User: An arginine stands out among the small and nonpolar side chains on the strands of my target, the SEA domain of rat interphotoreceptor matrix proteoglycan 1. The binder is a nanobody.

Target sequence: SEEKVEFSISLPNHRFKAELTNSRSPYYQELVGQSQLQLQKIFKKLPGFGEIRVLGFRPKKEEDGSSSTEIQLMAIFKRDHAESKGPESDLLSLDSNKIERERIHHGAIEDKQPEAYLTAADL

Starting nanobody: QVQLVESGGGLVQPGGSLRLSCAASGFTFSKHEMTWVRQAPGKGPEWIADIKGSSPTIRDDSTKGRFTISRDNAKNTLYLQMTSLKPEDTALYYCTAYLPVKGLPGLYVTYRGPGTQVTVSS

Structure prediction before any mutation:
Amino acid sequence: SEEKVEFSISLPNHRFKAELTNSRSPYYQELVGQSQLQLQKIFKKLPGFGEIRVLGFRPKKEEDGSSSTEIQLMAIFKRDHAESKGPESDLLSLDSNKIERERIHHGAIEDKQPEAYLTAADL
Amino acid sequence: QVQLVESGGGLVQPGGSLRLSCAASGFTFSKHEMTWVRQAPGKGPEWIADIKGSSPTIRDDSTKGRFTISRDNAKNTLYLQMTSLKPEDTALYYCTAYLPVKGLPGLYVTYRGPGTQVTVSS
């Protein structure tokens, strides 16, 4: 059986760019690819983990009026019926220290912060 | 357990109005961001609007000025007021709630309801 968990990750230090409203833009596609690769590395040790799929991005208004990026995601797990614990429980099993050590490098060409990464604070 | 149940959809003529409701339970409603999302057959999800506290935001330019998101924290209910409806607004509309995962700052589990169908047709 297949179990799916929709979740989001807030990137408070990552400015939301208008290109993220267009799924065909090179920036959008690049961020999807980098996010899926890095998150799959983090999630690969979870029991039954199959894949991470990026559903999209949305702006998140911060207290200072700026807009940061929020990634909308789906984690897909394959479970034996007898061993099912539920995907939410599996997300709670994530090692926050490992997430902090895994950096998602954002390779935006025109980004003034080309080394912007997902950090433990962003996860 | 978190539960979200949408209502208020239906068939409406172009130019008409509908008010969608989303009844929420199983979490502290007033403390959490809520959104409306729509999805038409063969298309990806479109995030229409969200509300954090009392601060609404309309995300989709095509619905700006026509749709209004609101919440009633005393009734644990989220609303979407839709006016000047167009055939392209035809979709399944569902609400979502974002609940933080304890111990993992910045990561939220998203809960959604089954949705309510809105069909705009003459």
């Amino acid at each position: 059986s297949e179990e799916k968990v929709e979740f989001s990750i807030s990137l408070p230090n990552h400015r939301f760019k208008a290109e993220l409203t267009n799924s065909r833009s090179p920036y959008y596609q690049e961020l999807v690819g980098q996010s899926q690769l890095q998150l799959q590395k983090i999630f690969k040790k979870l029991p039954g983990f199959g894949e991470i799929r990026v559903l999209g991005f949305r702006p998140k208004k911060e207290e200072d009026g700026s807009s940061s990026t929020e990634i909308q995601l789906m984690a897909i797990f394959k479970r034996d019926h007898a061993e099912s614990k539920g995907p939410e429980s599996d997300l709670l099993s994530l090692d926050s220290n490992k997430i902090e050590r895994e950096r998602i490098h954002h390779g935006a060409i025109e980004d003034k912060q080309p080394e912007a990464y997902l950090t433990a604070a962003d996860l | 357990q978190v539960q979200l149940v949408e209502s208020g959809g239906g068939l409406v003529q172009p130019g008409g109005s509908l008010r969608l409701s989303c009844a929420a339970s199983g979490f502290t409603f007033s403390k959490h961001e809520m959104t409306w999302v729509r999805q038409a057959p063969g298309k990806g999800p479109e995030w229409i609007a969200d509300i954090k506290g009392s601060s609404p935001t309309i995300r989709d330019d095509s619905t700006k000025g026509r749709f209004t998101i609101s919440r009633d924290n005393a009734k644990n209910t989220l609303y979407l007021q839709m006016t000047s409806l167009k055939p392209e607004d035809t979709a399944l509309y569902y609400c979502t709630a974002y609940l933080p995962v304890k111990g993992l700052p910045g990561l939220y589990v998203t809960y959604r309801g089954p949705g309510t169908q809105v069909t705009v047709s003459s």

How should I read the comparisons?

Model: Structures and binding outcomes alike are computed predictions, not measurements. Each trial is compared with the parent sequence, meaning the best design so far. Numbering runs sequentially along each chain, without an antibody scheme.

User: In what direction, if any, would Tyr108Thr in the binder's CDR3 move binding?

Model: Tyr108 has no reliable contacts to compare, because the starting nanobody cannot be placed with confidence. Predicted binding moves sharply upward, and this becomes the parent sequence. Thr108 pairs backbone to backbone with target Ser8 and makes a further hydrogen bond to it. Threonine favors extended backbones, which may help CDR3 settle alongside that strand.

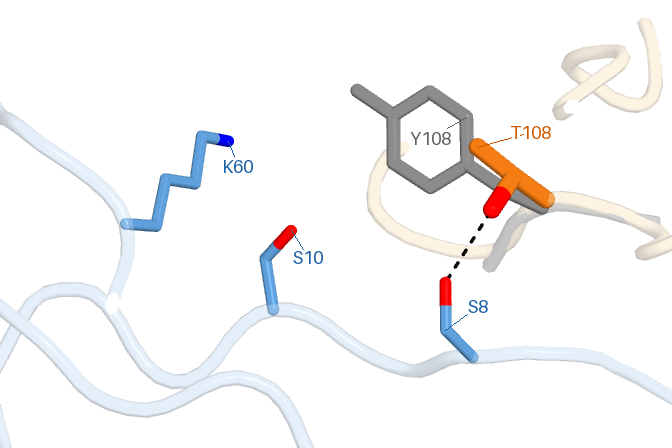
Tyr108Thr near target Ser8, Ser10 and Lys60, with the old side chain gray, the new one orange and target residues blue. Dashes in these pictures mark polar contacts in a single prediction; the text counts only contacts that most of the models share.

User: Is Thr108Leu, at that Ser8 contact, better, worse or the same?

Model: Far worse in predicted binding, so Thr108 stays. The nanobody no longer has a dependable placement. Leucine lacks threonine's hydroxyl and its branch beside the backbone, and either might matter in this particular parent.

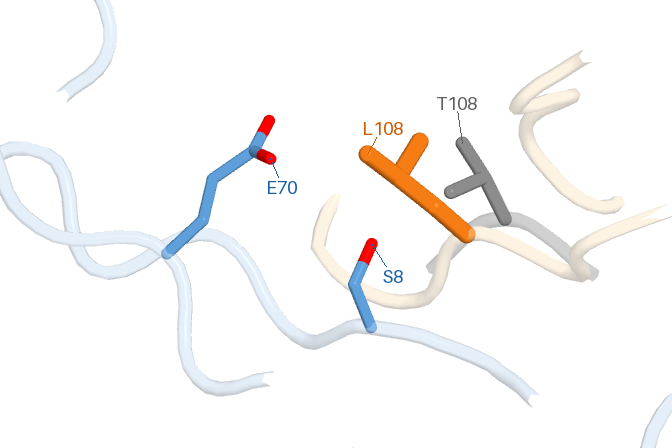
Thr108Leu with target Ser8 and Glu70.

User: Binder Gly106, also in CDR3, shares a backbone hydrogen bond with target Ser10. Does Gly106Phe enhance affinity?

Model: No, predicted affinity is diminished, and glycine stays. Phe106 keeps the bond and lies against target Ile99, Asp122 and Leu123. However, binder Leu104 leaves target Leu91 and Leu92, and binder Asp50 loses its salt bridge to target Arg58. Accommodating the ring may cost more than its contacts return.

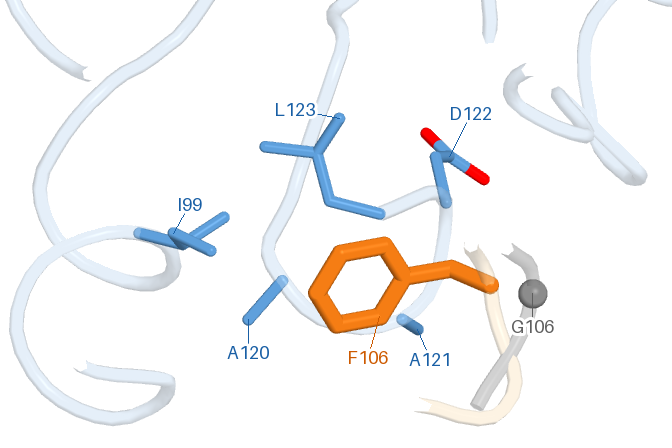
Gly106Phe with target Ile99, Asp122 and Leu123.

User: Thr110 in CDR3 rests against target Glu6 and pairs with its backbone. Which way would Thr110Met move binding?

Model: Steeply downward in the prediction, so it is dropped. No trustworthy bound arrangement remains. A long, flexible side chain may support the strand pairing less well than a short, branched one.

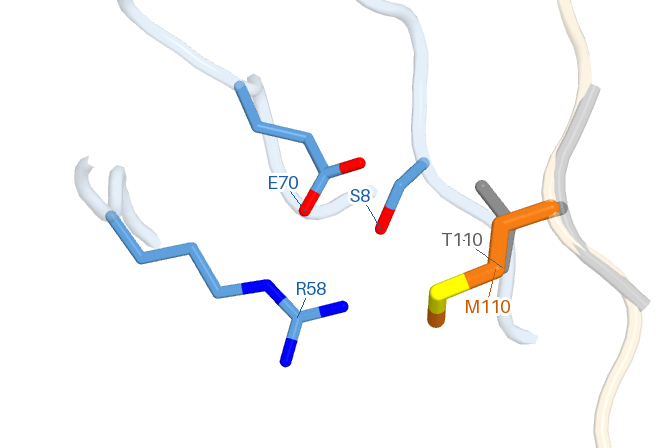
Thr110Met, with the old binder laid onto the new pose, near target Ser8, Arg58 and Glu70.

User: Asp50 in CDR2 forms that salt bridge with target Arg58. How does Asp50Gln compare with the parent sequence?

Model: It is predicted to bind worse, and Asp50 stays. Gln50 touches and hydrogen-bonds to Arg58, and also bonds to the backbone of target Pro59. Elsewhere, binder Lys43 approaches the like-charged target Arg24, and binder Leu104 loses leucine contacts. Either the lost charge pairing or these wider shifts could be responsible.

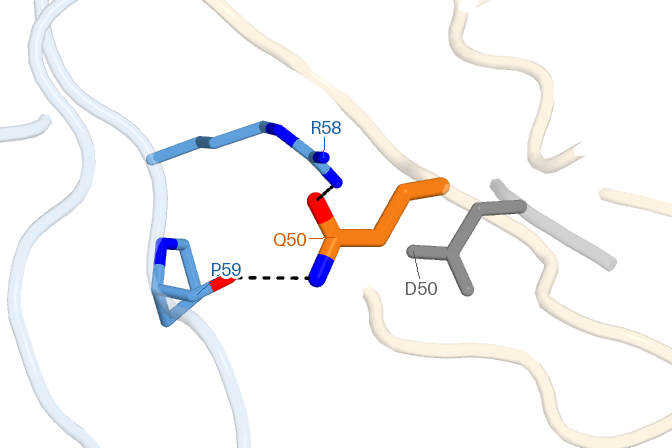
Asp50Gln with target Arg58 and Pro59.

User: Back at binder Gly106, with its backbone bond to target Ser10, does Gly106Arg enhance affinity?

Model: Yes, modelled affinity is enhanced, and the replacement is carried forward. Arg106 keeps the bond and reaches target Pro12, Asp122 and Leu123. The binder's Asp50 salt bridge disappears here too, so that loss alone is unlikely to explain the phenylalanine result. A polar side chain probably suits the surroundings of acidic Asp122 better than a nonpolar ring.

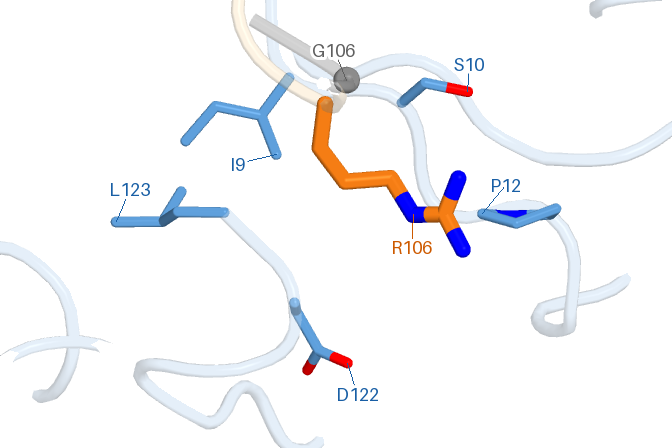
Gly106Arg with target Ser10, Pro12, Asp122 and Leu123.

User: Binder Thr110 now touches target Phe7 while pairing with Glu6. Where would Thr110Val take binding?

Model: Upward, as computed, giving a new parent sequence. Val110 retains the backbone bond and sits against both Glu6 and Phe7. Exchanging a hydroxyl for a methyl preserves the branched shape and plausibly improves nonpolar packing.

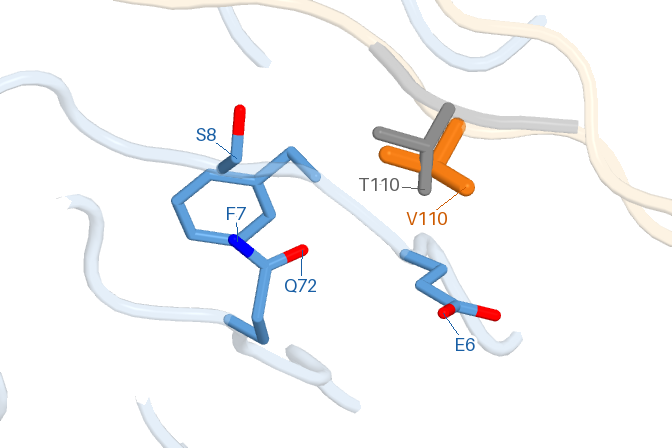
Thr110Val with target Glu6, Phe7, Ser8 and Gln72.

User: In CDR3, Arg106 contacts target Ser10, Pro12, Asp122 and Leu123, and Val109 touches target Pro87. Are Arg106His and Val109Arg together better, worse or the same?

Model: Slightly better in predicted binding, and both are kept. His106 holds the same partners. Arg109 lies along target Val5, Phe7 and Glu88, forming a salt bridge with the glutamate. That charge pair could help, but this trial cannot divide the credit.

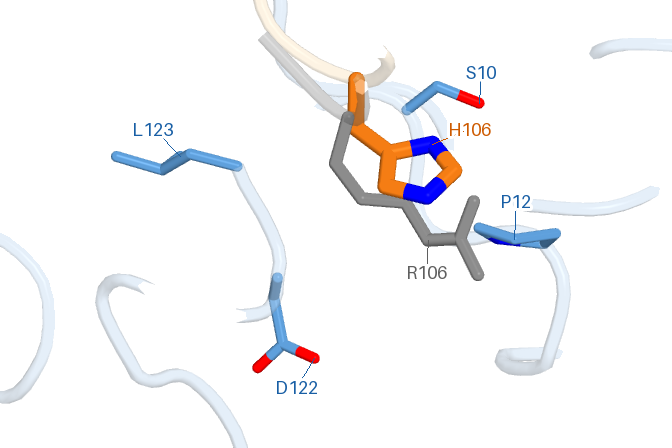
Arg106His with target Ser10, Pro12, Asp122 and Leu123.

User: Does His106Gly, removing the binder side chain at those four target residues, enhance affinity?

Model: No, expected affinity is comparable, and His106 stays. Glycine keeps only the Ser10 backbone bond, while binder Leu104 and Pro105 find new contacts that may compensate. Histidine's packing appears dispensable, which indirectly suggests that Arg109 supplies the preceding small gain.

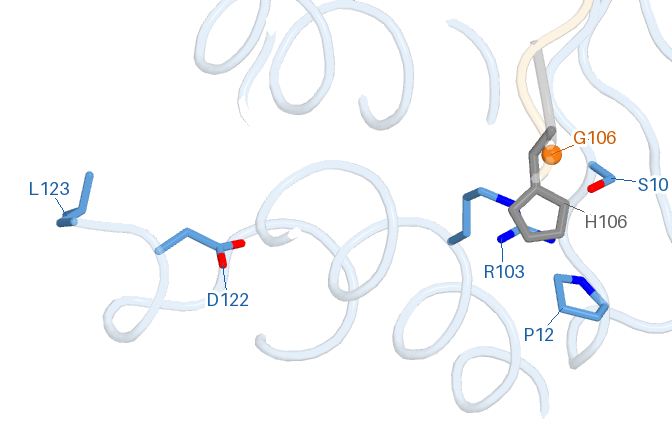
His106Gly with target Ser10, Pro12, Arg103, Asp122 and Leu123.

User: Glu33 in CDR1 forms a salt bridge with target Arg58, and binder Thr108 pairs with target Ser8. In what direction would Glu33Tyr plus Thr108Tyr move binding?

Model: Downward in the model, so neither is adopted. Tyr108 keeps the backbone pairing, and Tyr33 offers Arg58 a hydrogen bond in place of the salt bridge. Binder Asp50 regains its bridge to Arg58, but framework Trp47 loses target Leu55 and Gly56. Either replacement could be at fault on this evidence.

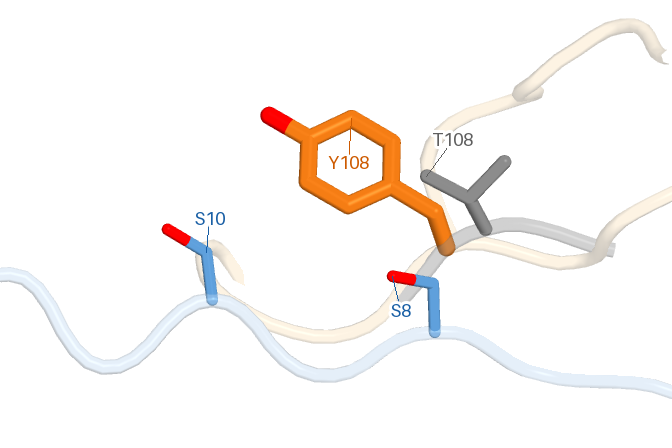
Thr108Tyr in the double replacement, with target Ser8 and Ser10.

User: Is Thr108Tyr alone, at the same Ser8 pairing, better, worse or the same?

Model: About the same in predicted binding, and threonine stays. The backbone bond persists. This points to Glu33Tyr as the liability in the pair, probably through its lost charge. Tyr108 is also the starting residue, so threonine's early advantage depends on context. Perhaps the intervening CDR3 replacements now hold the strand in place.

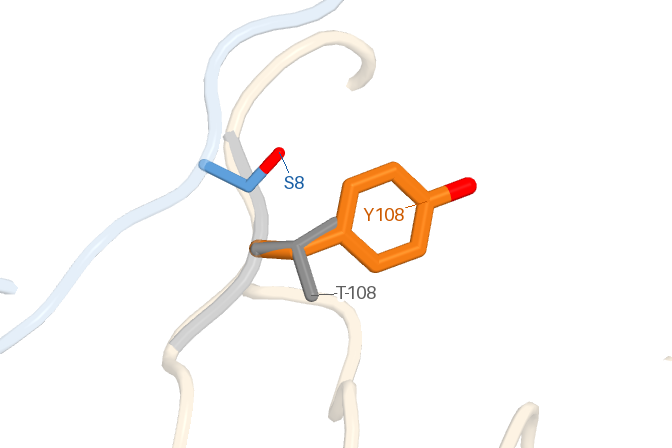
Thr108Tyr alone, with target Ser8.

User: Binder Val110 pairs with target Glu6 and nestles against Glu6, Phe7 and Ser8. Does Val110Tyr show enhanced affinity?

Model: No, predicted affinity is greatly diminished, and valine stays. Tyr110 retains the backbone bond and the Glu6 and Phe7 contacts but loses Ser8, while binder Trp47 comes away from target Leu55 and Gly56. The ring seems too bulky here and may displace the nanobody's framework.

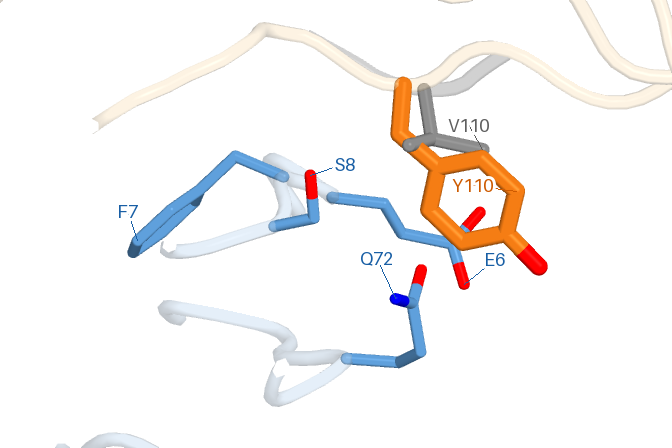
Val110Tyr with target Glu6, Phe7, Ser8 and Gln72.

User: Leu107 in CDR3 touches target Phe7 and Ile9. Which way, if any, would Leu107Ile move binding?

Model: Neither way; computed binding stays about level, and leucine is retained. Ile107 keeps Phe7 and trades Ile9 for target Leu123, apparently an even exchange of nonpolar contacts.

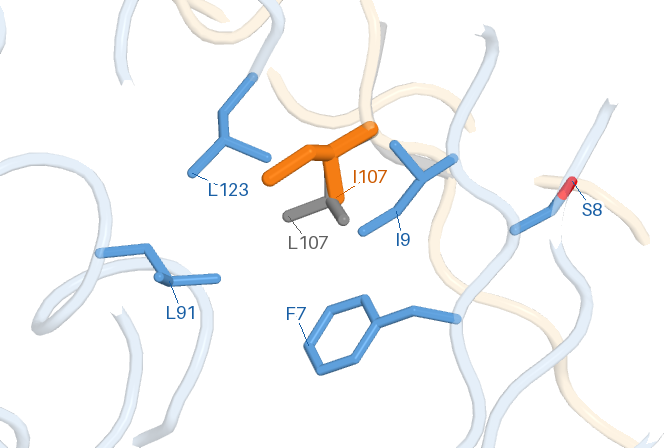
Leu107Ile with target Phe7, Ile9 and Leu123.

User: How does Thr108Val, at the binder's backbone bond to target Ser8, compare with the parent sequence?

Model: It is predicted to bind about equally and is not adopted. Val108 keeps the bond and adds packing against Ser8. Threonine's hydroxyl seems unnecessary in this parent.

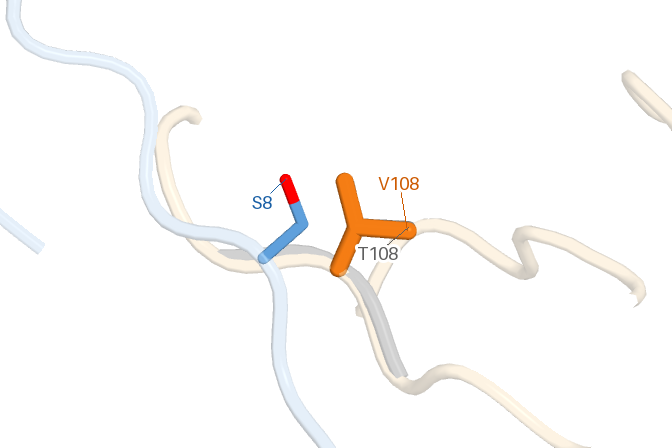
Thr108Val with target Ser8.

User: And does Thr108Ser, at that same pairing, enhance affinity?

Model: No, modelled affinity is comparable, so Thr108 remains. Serine also keeps the bond to target Ser8, suggesting that the backbone now matters more here than side-chain branching.

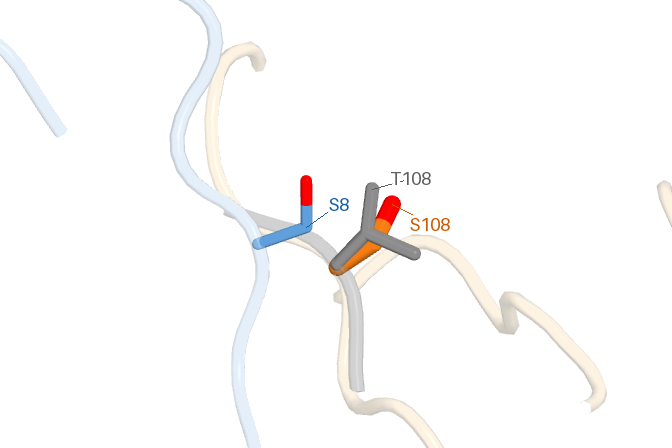
Thr108Ser with target Ser8.

User: Which design comes out best overall?

Model: The one carrying Gly106His, Tyr108Thr, Val109Arg and Thr110Val. It has a confidently modelled interface and is predicted to bind far better than the start.

Its sequence: QVQLVESGGGLVQPGGSLRLSCAASGFTFSKHEMTWVRQAPGKGPEWIADIKGSSPTIRDDSTKGRFTISRDNAKNTLYLQMTSLKPEDTALYYCTAYLPVKGLPHLTRVYRGPGTQVTVSS

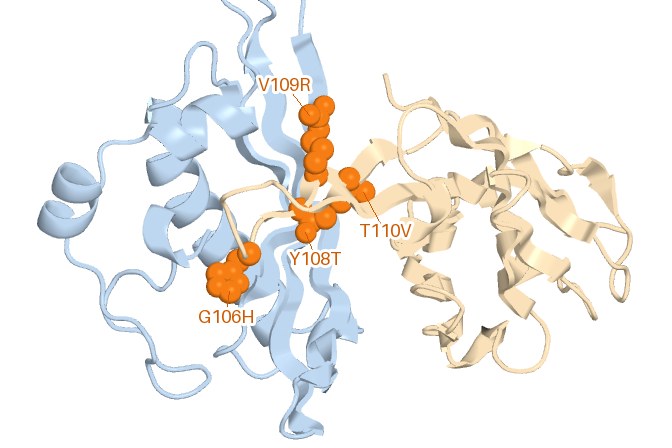
The whole final complex, with the target pale blue, the binder pale orange and side chains that differ from the start as orange spheres.

User: What does this target want from a binder?

Model: The predictions favor a CDR3 lying alongside the target's strand, with binder positions 106, 108 and 110 pairing through their backbones with target Ser10, Ser8 and Glu6, respectively. Position 110 does best with compact, branched valine. Position 107 accepts leucine or isoleucine against target Phe7, and arginine at 109 probably helps by reaching target Glu88. At 106, arginine improves on glycine, while histidine and glycine tie in a later parent. Threonine is the safest choice at 108, although tyrosine, valine and serine match it once the neighboring replacements are present.

Beyond CDR3, the predictions favor keeping acidic Glu33 and Asp50 on the binder near target Arg58, and framework Trp47 against target Leu55 and Gly56, though that tryptophan is never itself replaced. They argue against neutralizing those acids, against phenylalanine at 106, against leucine at 108 at least in the early parent, and strongly against long or bulky side chains such as methionine and tyrosine at 110.